# Nanobody mutations against a sensor histidine kinase

The target is a sensor histidine kinase from Betaproteobacteria.

Target sequence, possibly a single domain: MNIRRNHLRRHWQAGEAGPLHRFGDVEVDLSRRIVSRGSVEIHLTQIEYRLLAVMLANSGKVLTHRYLIREVWGPGHSEQGHYLRIYVGRLRQKLEMDPTQPQHILTETGVGYRFQS

Starting nanobody, numbered sequentially along the chain: QVQLVESGGGLVQPGGSLRLSCAASRSIFSSYVWGWYRQAPGKERESVASHGNDRYTYYADSVKGRFTISRDNAKNTVYLQMNSLKPEDTAVYYCTTFDLDTDEMSWGQGTQVTVSS

The two are predicted to dock like this:
Amino acid sequence: MNIRRNHLRRHWQAGEAGPLHRFGDVEVDLSRRIVSRGSVEIHLTQIEYRLLAVMLANSGKVLTHRYLIREVWGPGHSEQGHYLRIYVGRLRQKLEMDPTQPQHILTETGVGYRFQS
Amino acid sequence: QVQLVESGGGLVQPGGSLRLSCAASRSIFSSYVWGWYRQAPGKERESVASHGNDRYTYYADSVKGRFTISRDNAKNTVYLQMNSLKPEDTAVYYCTTFDLDTDEMSWGQGTQVTVSS
Repeated sequence: MNIRRNHLRRHWQAGEAGPLHRFGDVEVDLSRRIVSRGSVEIHLTQIEYRLLAVMLANSGKVLTHRYLIREVWGPGHSEQGHYLRIYVGRLRQKLEMDPTQPQHILTETGVGYRFQS
Repeated sequence: QVQLVESGGGLVQPGGSLRLSCAASRSIFSSYVWGWYRQAPGKERESVASHGNDRYTYYADSVKGRFTISRDNAKNTVYLQMNSLKPEDTAVYYCTTFDLDTDEMSWGQGTQVTVSS
């Protein structure tokens, strides 16, 4: 009986890249909403997590400020989107080995940001 | 809980100036961003200016060069100096704090600014 295999298949169909992501010393489990560094859980606020999740879903792509504001704050609440730069900095502080020389959460000057693993 | 009380609103002619003040019920430092929002009748609420603990300062394009946000930490007070006022600046102005650790915003009661001849 392959009940366990069918259960696992349903979980993978929920996401494009699967639920687990790794970069540097960071692990992100999108299905459980758990972020850890070296097996220590890292607390992210709701906005911090949403920003990270959008970036992970678009790994390698240049994401404009406007796109990120829309995805993180929604079309009806974009008036808070000017905080985007602050939240990117907070993610770097929590997740980069050296926040002043980010290796994963990258600035694309004049355009927006890009995530790379 | 932070309580915010605005003052300094009123009626002014086009080209005139006003200074808004907002006092907080207690000291706010670390993870908070001070801000001013405004809402005209029938319009969506919009951010006007914001000021954080780092070098973060934001101005909406519509007020840049005319409005200046500042604060006096000893008095737990933030100010909005509004120069060269236009009829389009007519709105209720709200003092805000945004807690970056909880993603929660606190609002004052608002003060009316009316710019008309």

All structures and binding effects described here are computed, and none has been measured.

## Phe98 to Tyr

Changing the nanobody's Phe98 to Tyr gives a mutant predicted to bind much worse. In CDR3, Phe98 lies against the target's Tyr83 and Tyr87, whereas the mutant cannot be placed reliably. The added hydroxyl may lack room or a hydrogen-bonding partner.

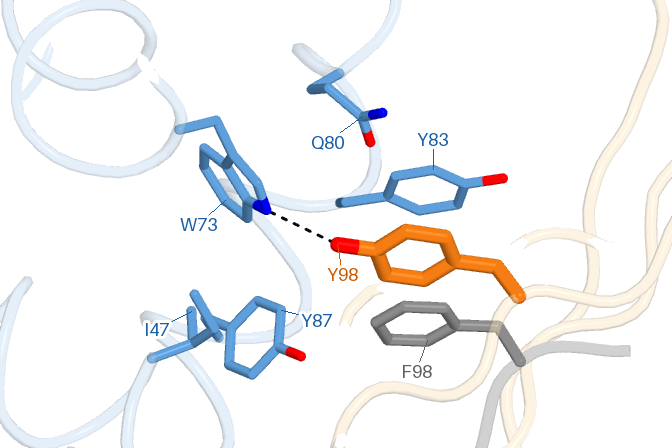
Phe98 to Tyr near target Tyr83 and Tyr87, with the old side chain gray, the new one orange and target residues blue. Dashes in these pictures mark polar contacts in a single prediction; the description keeps to bonds found in a majority of the models.

## Tyr56 to Thr and Leu100 to Phe

With Tyr56 to Thr and Leu100 to Phe, predicted affinity is lower. In CDR2, Tyr56 touches target Tyr83, Arg85 and Ile86 and hydrogen-bonds to the His82 backbone, while CDR3's Leu100 rests on target Ile86, Tyr87 and Arg90. No dependable pose emerges, and either the shorter threonine or the bulkier phenylalanine could be responsible.

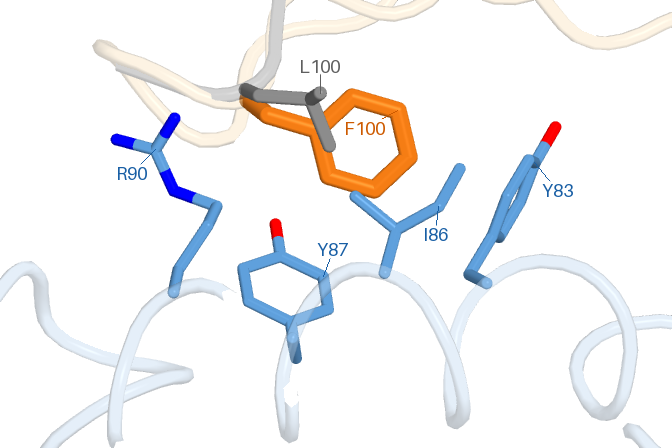
Leu100 to Phe beside target Ile86, Tyr87 and Arg90.

## Phe29 to Ser

The Phe29 to Ser mutant is predicted to bind worse. Neither side chain at this CDR1 position touches the target consistently, so the contacts offer no explanation.

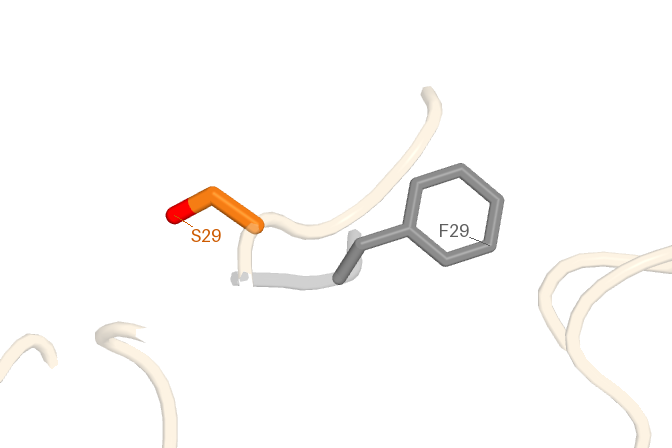
Phe29 to Ser, with no target residue close enough to draw.

## Asp103 to Gln

Mutating Asp103 to Gln makes predicted affinity far lower. This CDR3 aspartate hydrogen-bonds to target Thr45 and Tyr87 and to the backbone of Gln46 and Ile47. These last two begin a helix, where exposed backbone NH groups typically welcome a carboxylate. Glutamine, longer and neutral, probably cannot reproduce that arrangement, and the pose becomes uncertain.

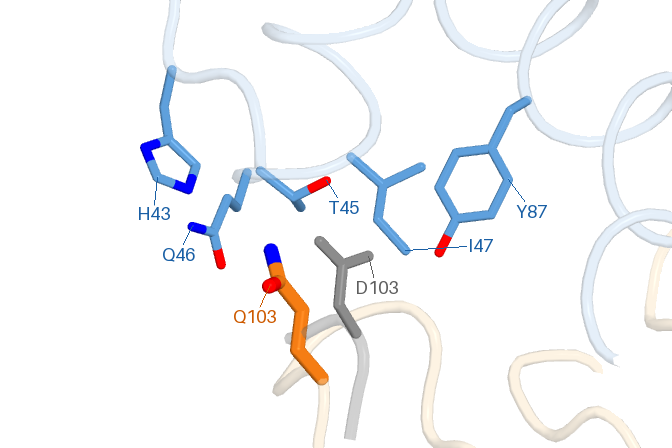
Asp103 to Gln, overlaid on the parent pose, near target Thr45, Gln46, Ile47 and Tyr87.

## Asp101 to Asn and Asp103 to Pro

Together, Asp101 to Asn and Asp103 to Pro are predicted to make binding much worse. Asparagine lacks the charge for Asp101's salt bridge from CDR3 to target Arg90, and proline offers none of Asp103's side-chain hydrogen bonds. The complex is unresolved, and the two effects cannot be separated.

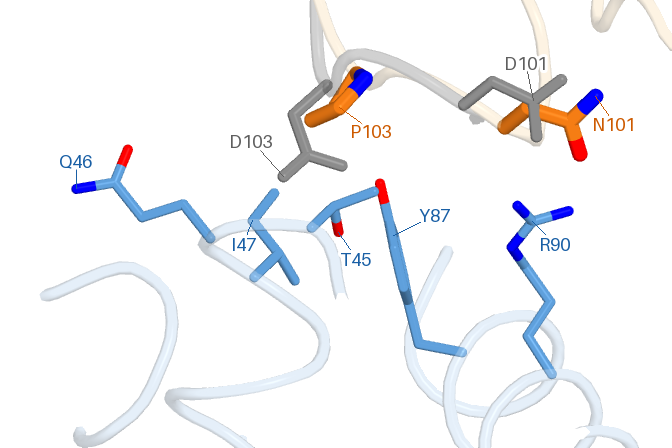
Asp101 to Asn and Asp103 to Pro, overlaid on the parent pose, near target Thr45, Tyr87 and Arg90.

## Trp34 to Met and Phe98 to Leu

With Trp34 to Met and Phe98 to Leu, predicted affinity is higher. Position 34 in CDR1 makes no lasting target contact before or after. Leu98 keeps both target tyrosines, Tyr83 and Tyr87, as neighbors, and the nanobody's Asp103 now also rests against Tyr87. A smaller side chain may let CDR3 settle more comfortably, though neither mutation is tested alone. This becomes the parent sequence.

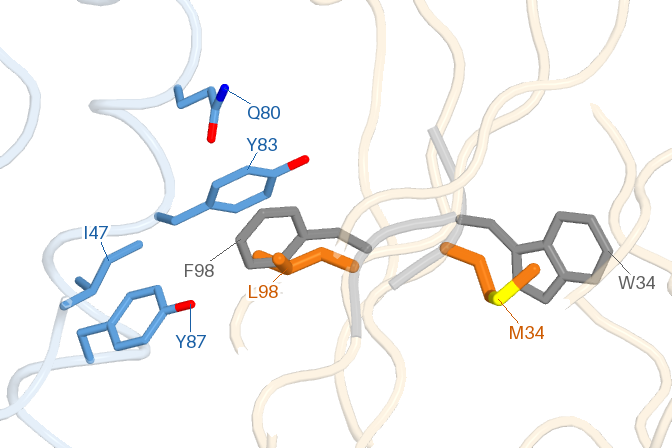
Trp34 to Met and Phe98 to Leu, with target Tyr83 and Tyr87.

## Ser30 to Gly and Leu98 to Pro

The mutant combining Ser30 to Gly with Leu98 to Pro is predicted to bind far worse. Ser30 in CDR1 has no regular target partner, whereas Leu98 sits against target Tyr83 and Tyr87. The mutant has no convincing pose, and proline is the likelier cause.

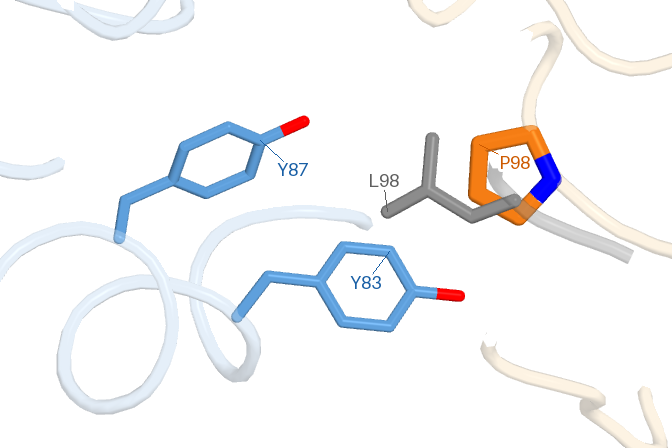
Leu98 to Pro, overlaid on the parent pose, beside target Tyr83 and Tyr87.

## Leu98 to Pro

Leu98 to Pro alone makes predicted affinity much lower. The pose is again uncertain, so proline suffices without the glycine. It probably falls short of the two target tyrosines, and it removes a backbone NH that may help shape CDR3.

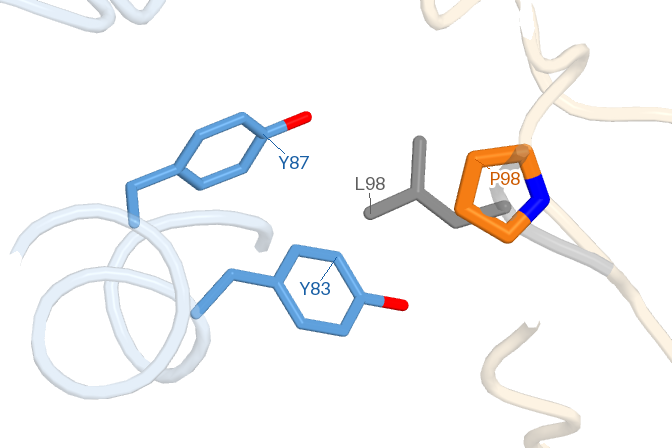
The single mutation Leu98 to Pro, overlaid on the parent pose, with target Tyr83 and Tyr87.

## Leu100 to Arg and Asp103 to Thr

Predicted affinity is far lower with Leu100 to Arg and Asp103 to Thr. Arginine would bring positive charge beside target Arg90, where leucine offers nonpolar contact, and threonine removes the carboxylate by target Thr45. Either could explain why no reliable complex emerges.

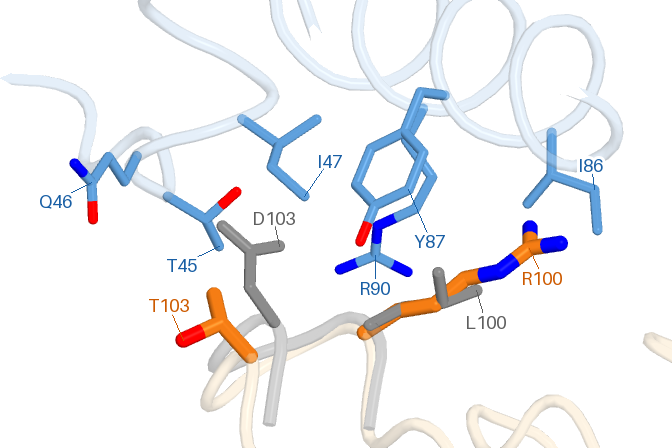
Leu100 to Arg and Asp103 to Thr, overlaid on the parent pose, near target Thr45, Ile86, Tyr87 and Arg90.

## Asp103 to Asn

The Asp103 to Asn mutant is predicted to bind much worse. Asparagine nearly matches aspartate in shape, yet cannot be modelled with confidence. It replaces an acceptor oxygen with a donor NH2 and loses the charge, suggesting that the target's Thr45 to Ile47 stretch needs the carboxylate itself.

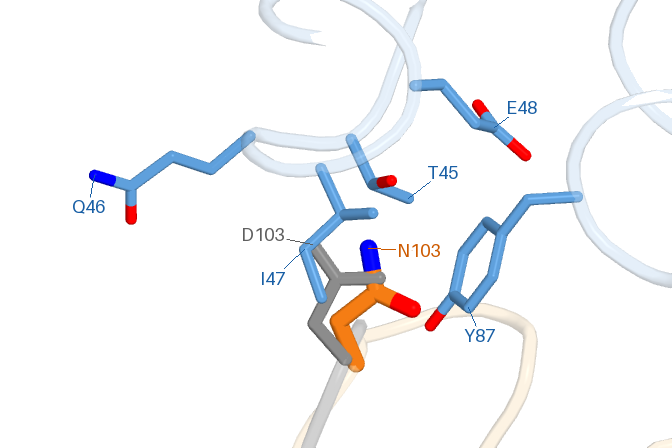
Asp103 to Asn, overlaid on the parent pose, near target Thr45, Gln46, Ile47 and Tyr87.

## Ser50 to Ile and Asp103 to Trp

Pairing Ser50 to Ile with Asp103 to Trp makes predicted affinity far lower. Isoleucine cannot make Ser50's hydrogen bond from CDR2 to target His82, and tryptophan puts a large ring in the carboxylate's place. The pose is unreliable, and the loss of Asp103 may be explanation enough.

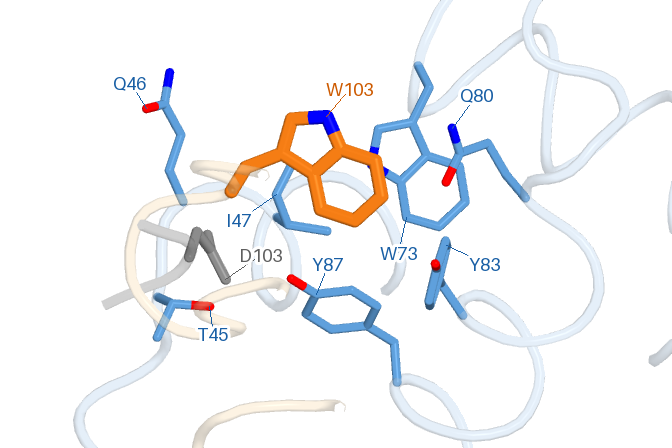
Asp103 to Trp among target Thr45, Ile47, Tyr83 and Tyr87.

## Tyr56 to Ser and Leu100 to Trp

With Tyr56 to Ser and Leu100 to Trp, the nanobody is predicted to bind much worse. In this parent sequence, Tyr56 leans on target Arg85, which serine may not reach. Tryptophan could also crowd Leu100's site on target Ile86, Tyr87 and Arg90. Without a dependable model, the cause stays open.

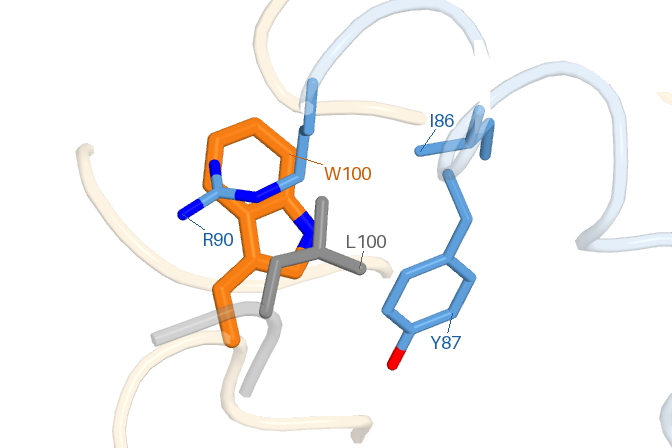
Leu100 to Trp, overlaid on the parent pose, beside target Ile86, Tyr87 and Arg90.

## Phe29 to Ser with Met34 and Leu98

Phe29 to Ser, now alongside Met34 and Leu98, is predicted to bind better and joins the parent sequence. Position 29 still has no persistent target contact, so the interface does not explain the reversal. The effect may depend on the surrounding sequence or reflect variability in the prediction.

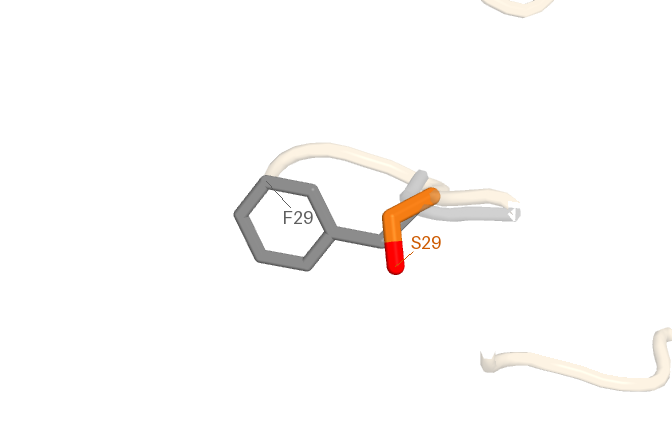
Phe29 to Ser, with no target residue within drawing range.

## Ser50 to Trp and Asp101 to Leu

Ser50 to Trp with Asp101 to Leu gives much lower predicted affinity. Two polar partnerships are disturbed, Ser50 with target His82 and Asp101 with target Arg90, and no trustworthy pose remains. Asp103 is intact, so at least one of these other positions appears to matter too.

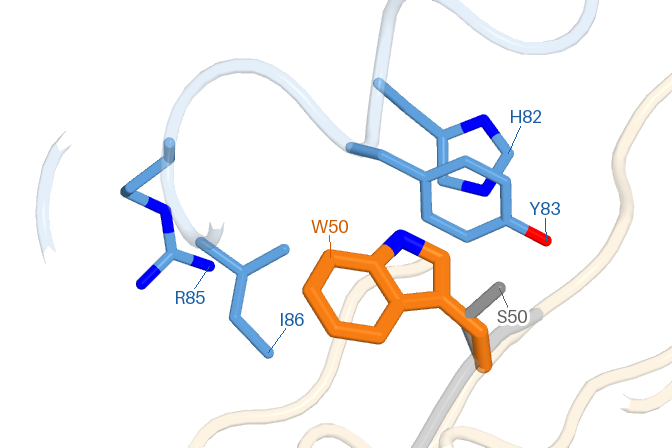
Ser50 to Trp, overlaid on the parent pose, near target His82, Tyr83, Arg85 and Ile86.

## Ser29 to Phe and Gly52 to Tyr

The mutant carrying Ser29 to Phe and Gly52 to Tyr is predicted to bind better, and becomes the parent sequence. Position 29 still makes no steady contact, but in CDR2 Tyr52 reaches target Ile86 where glycine touched nothing consistently. The nanobody's Arg55 gains a backbone hydrogen bond to target Arg85, while Tyr56 loses its bond to the His82 backbone.

With Phe29 restored, only Tyr52 distinguishes this mutant from the earlier Met34 and Leu98 parent, which it also surpasses. That points to the tyrosine, plausibly because it covers more nonpolar surface.

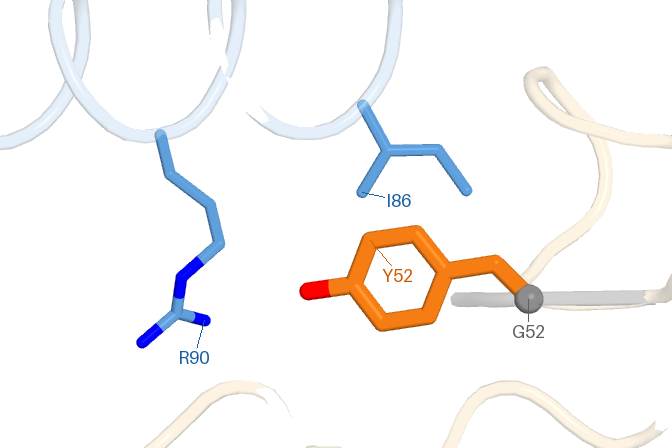
Gly52 to Tyr beside target Ile86 and Arg90.

## Leu100 to Val and Asp103 to Gly

Predicted affinity is much lower with Leu100 to Val and Asp103 to Gly. Valine still touches target Ile86, Tyr87 and Arg90 but loses leucine's backbone hydrogen bond to Arg90, and glycine keeps none of Asp103's contacts. A new hydrogen bond from the nanobody's Tyr52 to Arg90 apparently does not compensate.

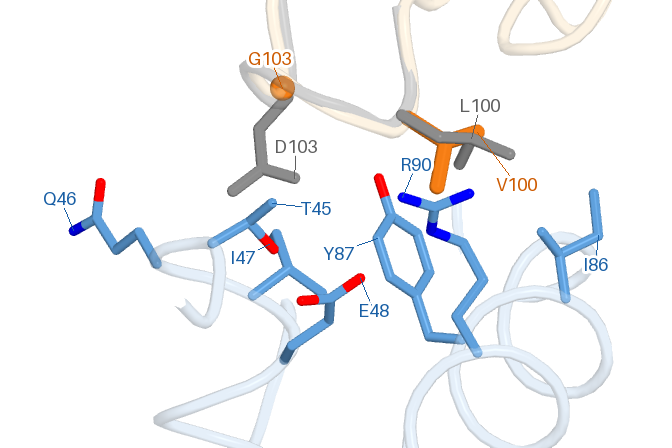
Leu100 to Val and Asp103 to Gly near target Thr45, Ile47, Ile86, Tyr87 and Arg90.

## Arg55 to Tyr and Asp103 to Ser

Combining Arg55 to Tyr with Asp103 to Ser gives a mutant predicted to bind far worse. Tyr55 retains the backbone hydrogen bond to target Arg85, but Ser103 only grazes target Ile47 and Tyr87. Other nanobody contacts go too: Tyr37 with Glu79, Leu98 with Tyr87, and the Leu100 backbone with Arg90. This suggests that Asp103 steadies the wider interface, although Tyr55 may contribute to the loss.

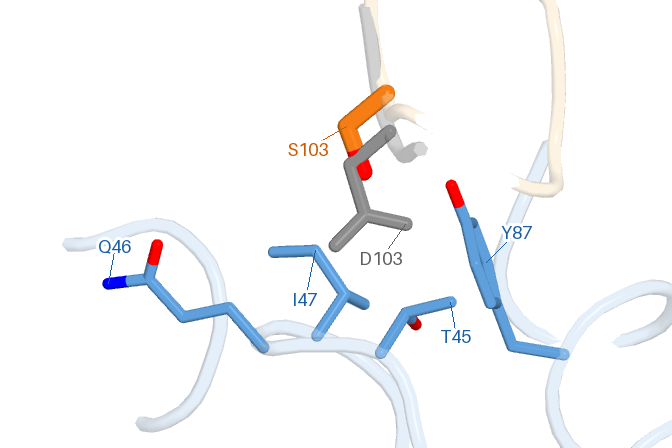
Asp103 to Ser near target Thr45, Gln46, Ile47 and Tyr87.

## What the target wants from a binder

The best design carries Trp34 to Met, Phe98 to Leu and Gly52 to Tyr. Its interface is confidently modelled, and it is predicted to bind much better than the starting nanobody.

Final sequence: QVQLVESGGGLVQPGGSLRLSCAASRSIFSSYVMGWYRQAPGKERESVASHYNDRYTYYADSVKGRFTISRDNAKNTVYLQMNSLKPEDTAVYYCTTLDLDTDEMSWGQGTQVTVSS

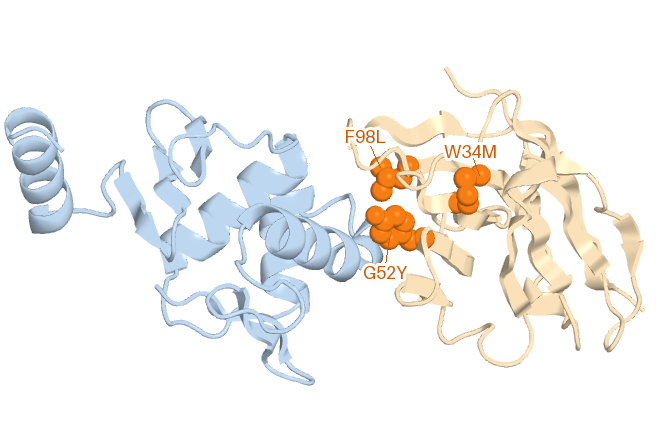
The final complex, with the target pale blue, the nanobody pale orange and side chains that differ from the start as orange spheres.

The predictions most clearly favor aspartate at nanobody position 103, hydrogen-bonded to target Thr45, Tyr87 and the Gln46 and Ile47 backbone. Every mutant lacking it has much lower predicted affinity, even with asparagine.

They also favor nonpolar cover for target Tyr83, Ile86 and Tyr87, supplied by the nanobody's Leu98, Leu100 and Tyr52, with Val33 and Met105 alongside. Around this core, nanobody Asp101 pairs with target Arg90, Ser50 hydrogen-bonds to His82, and Tyr56 lies on Arg85 and Ile86. Positions 50, 56, 100 and 101 change only in double mutants, so the case for keeping them is less direct. Framework contacts, including nanobody Tyr37 and Arg45 with target Glu79, remain untested.

The predictions argue against replacing Asp103, against tyrosine or proline at 98 and, more tentatively, against bulky side chains at 50 or 100 and small ones at 56.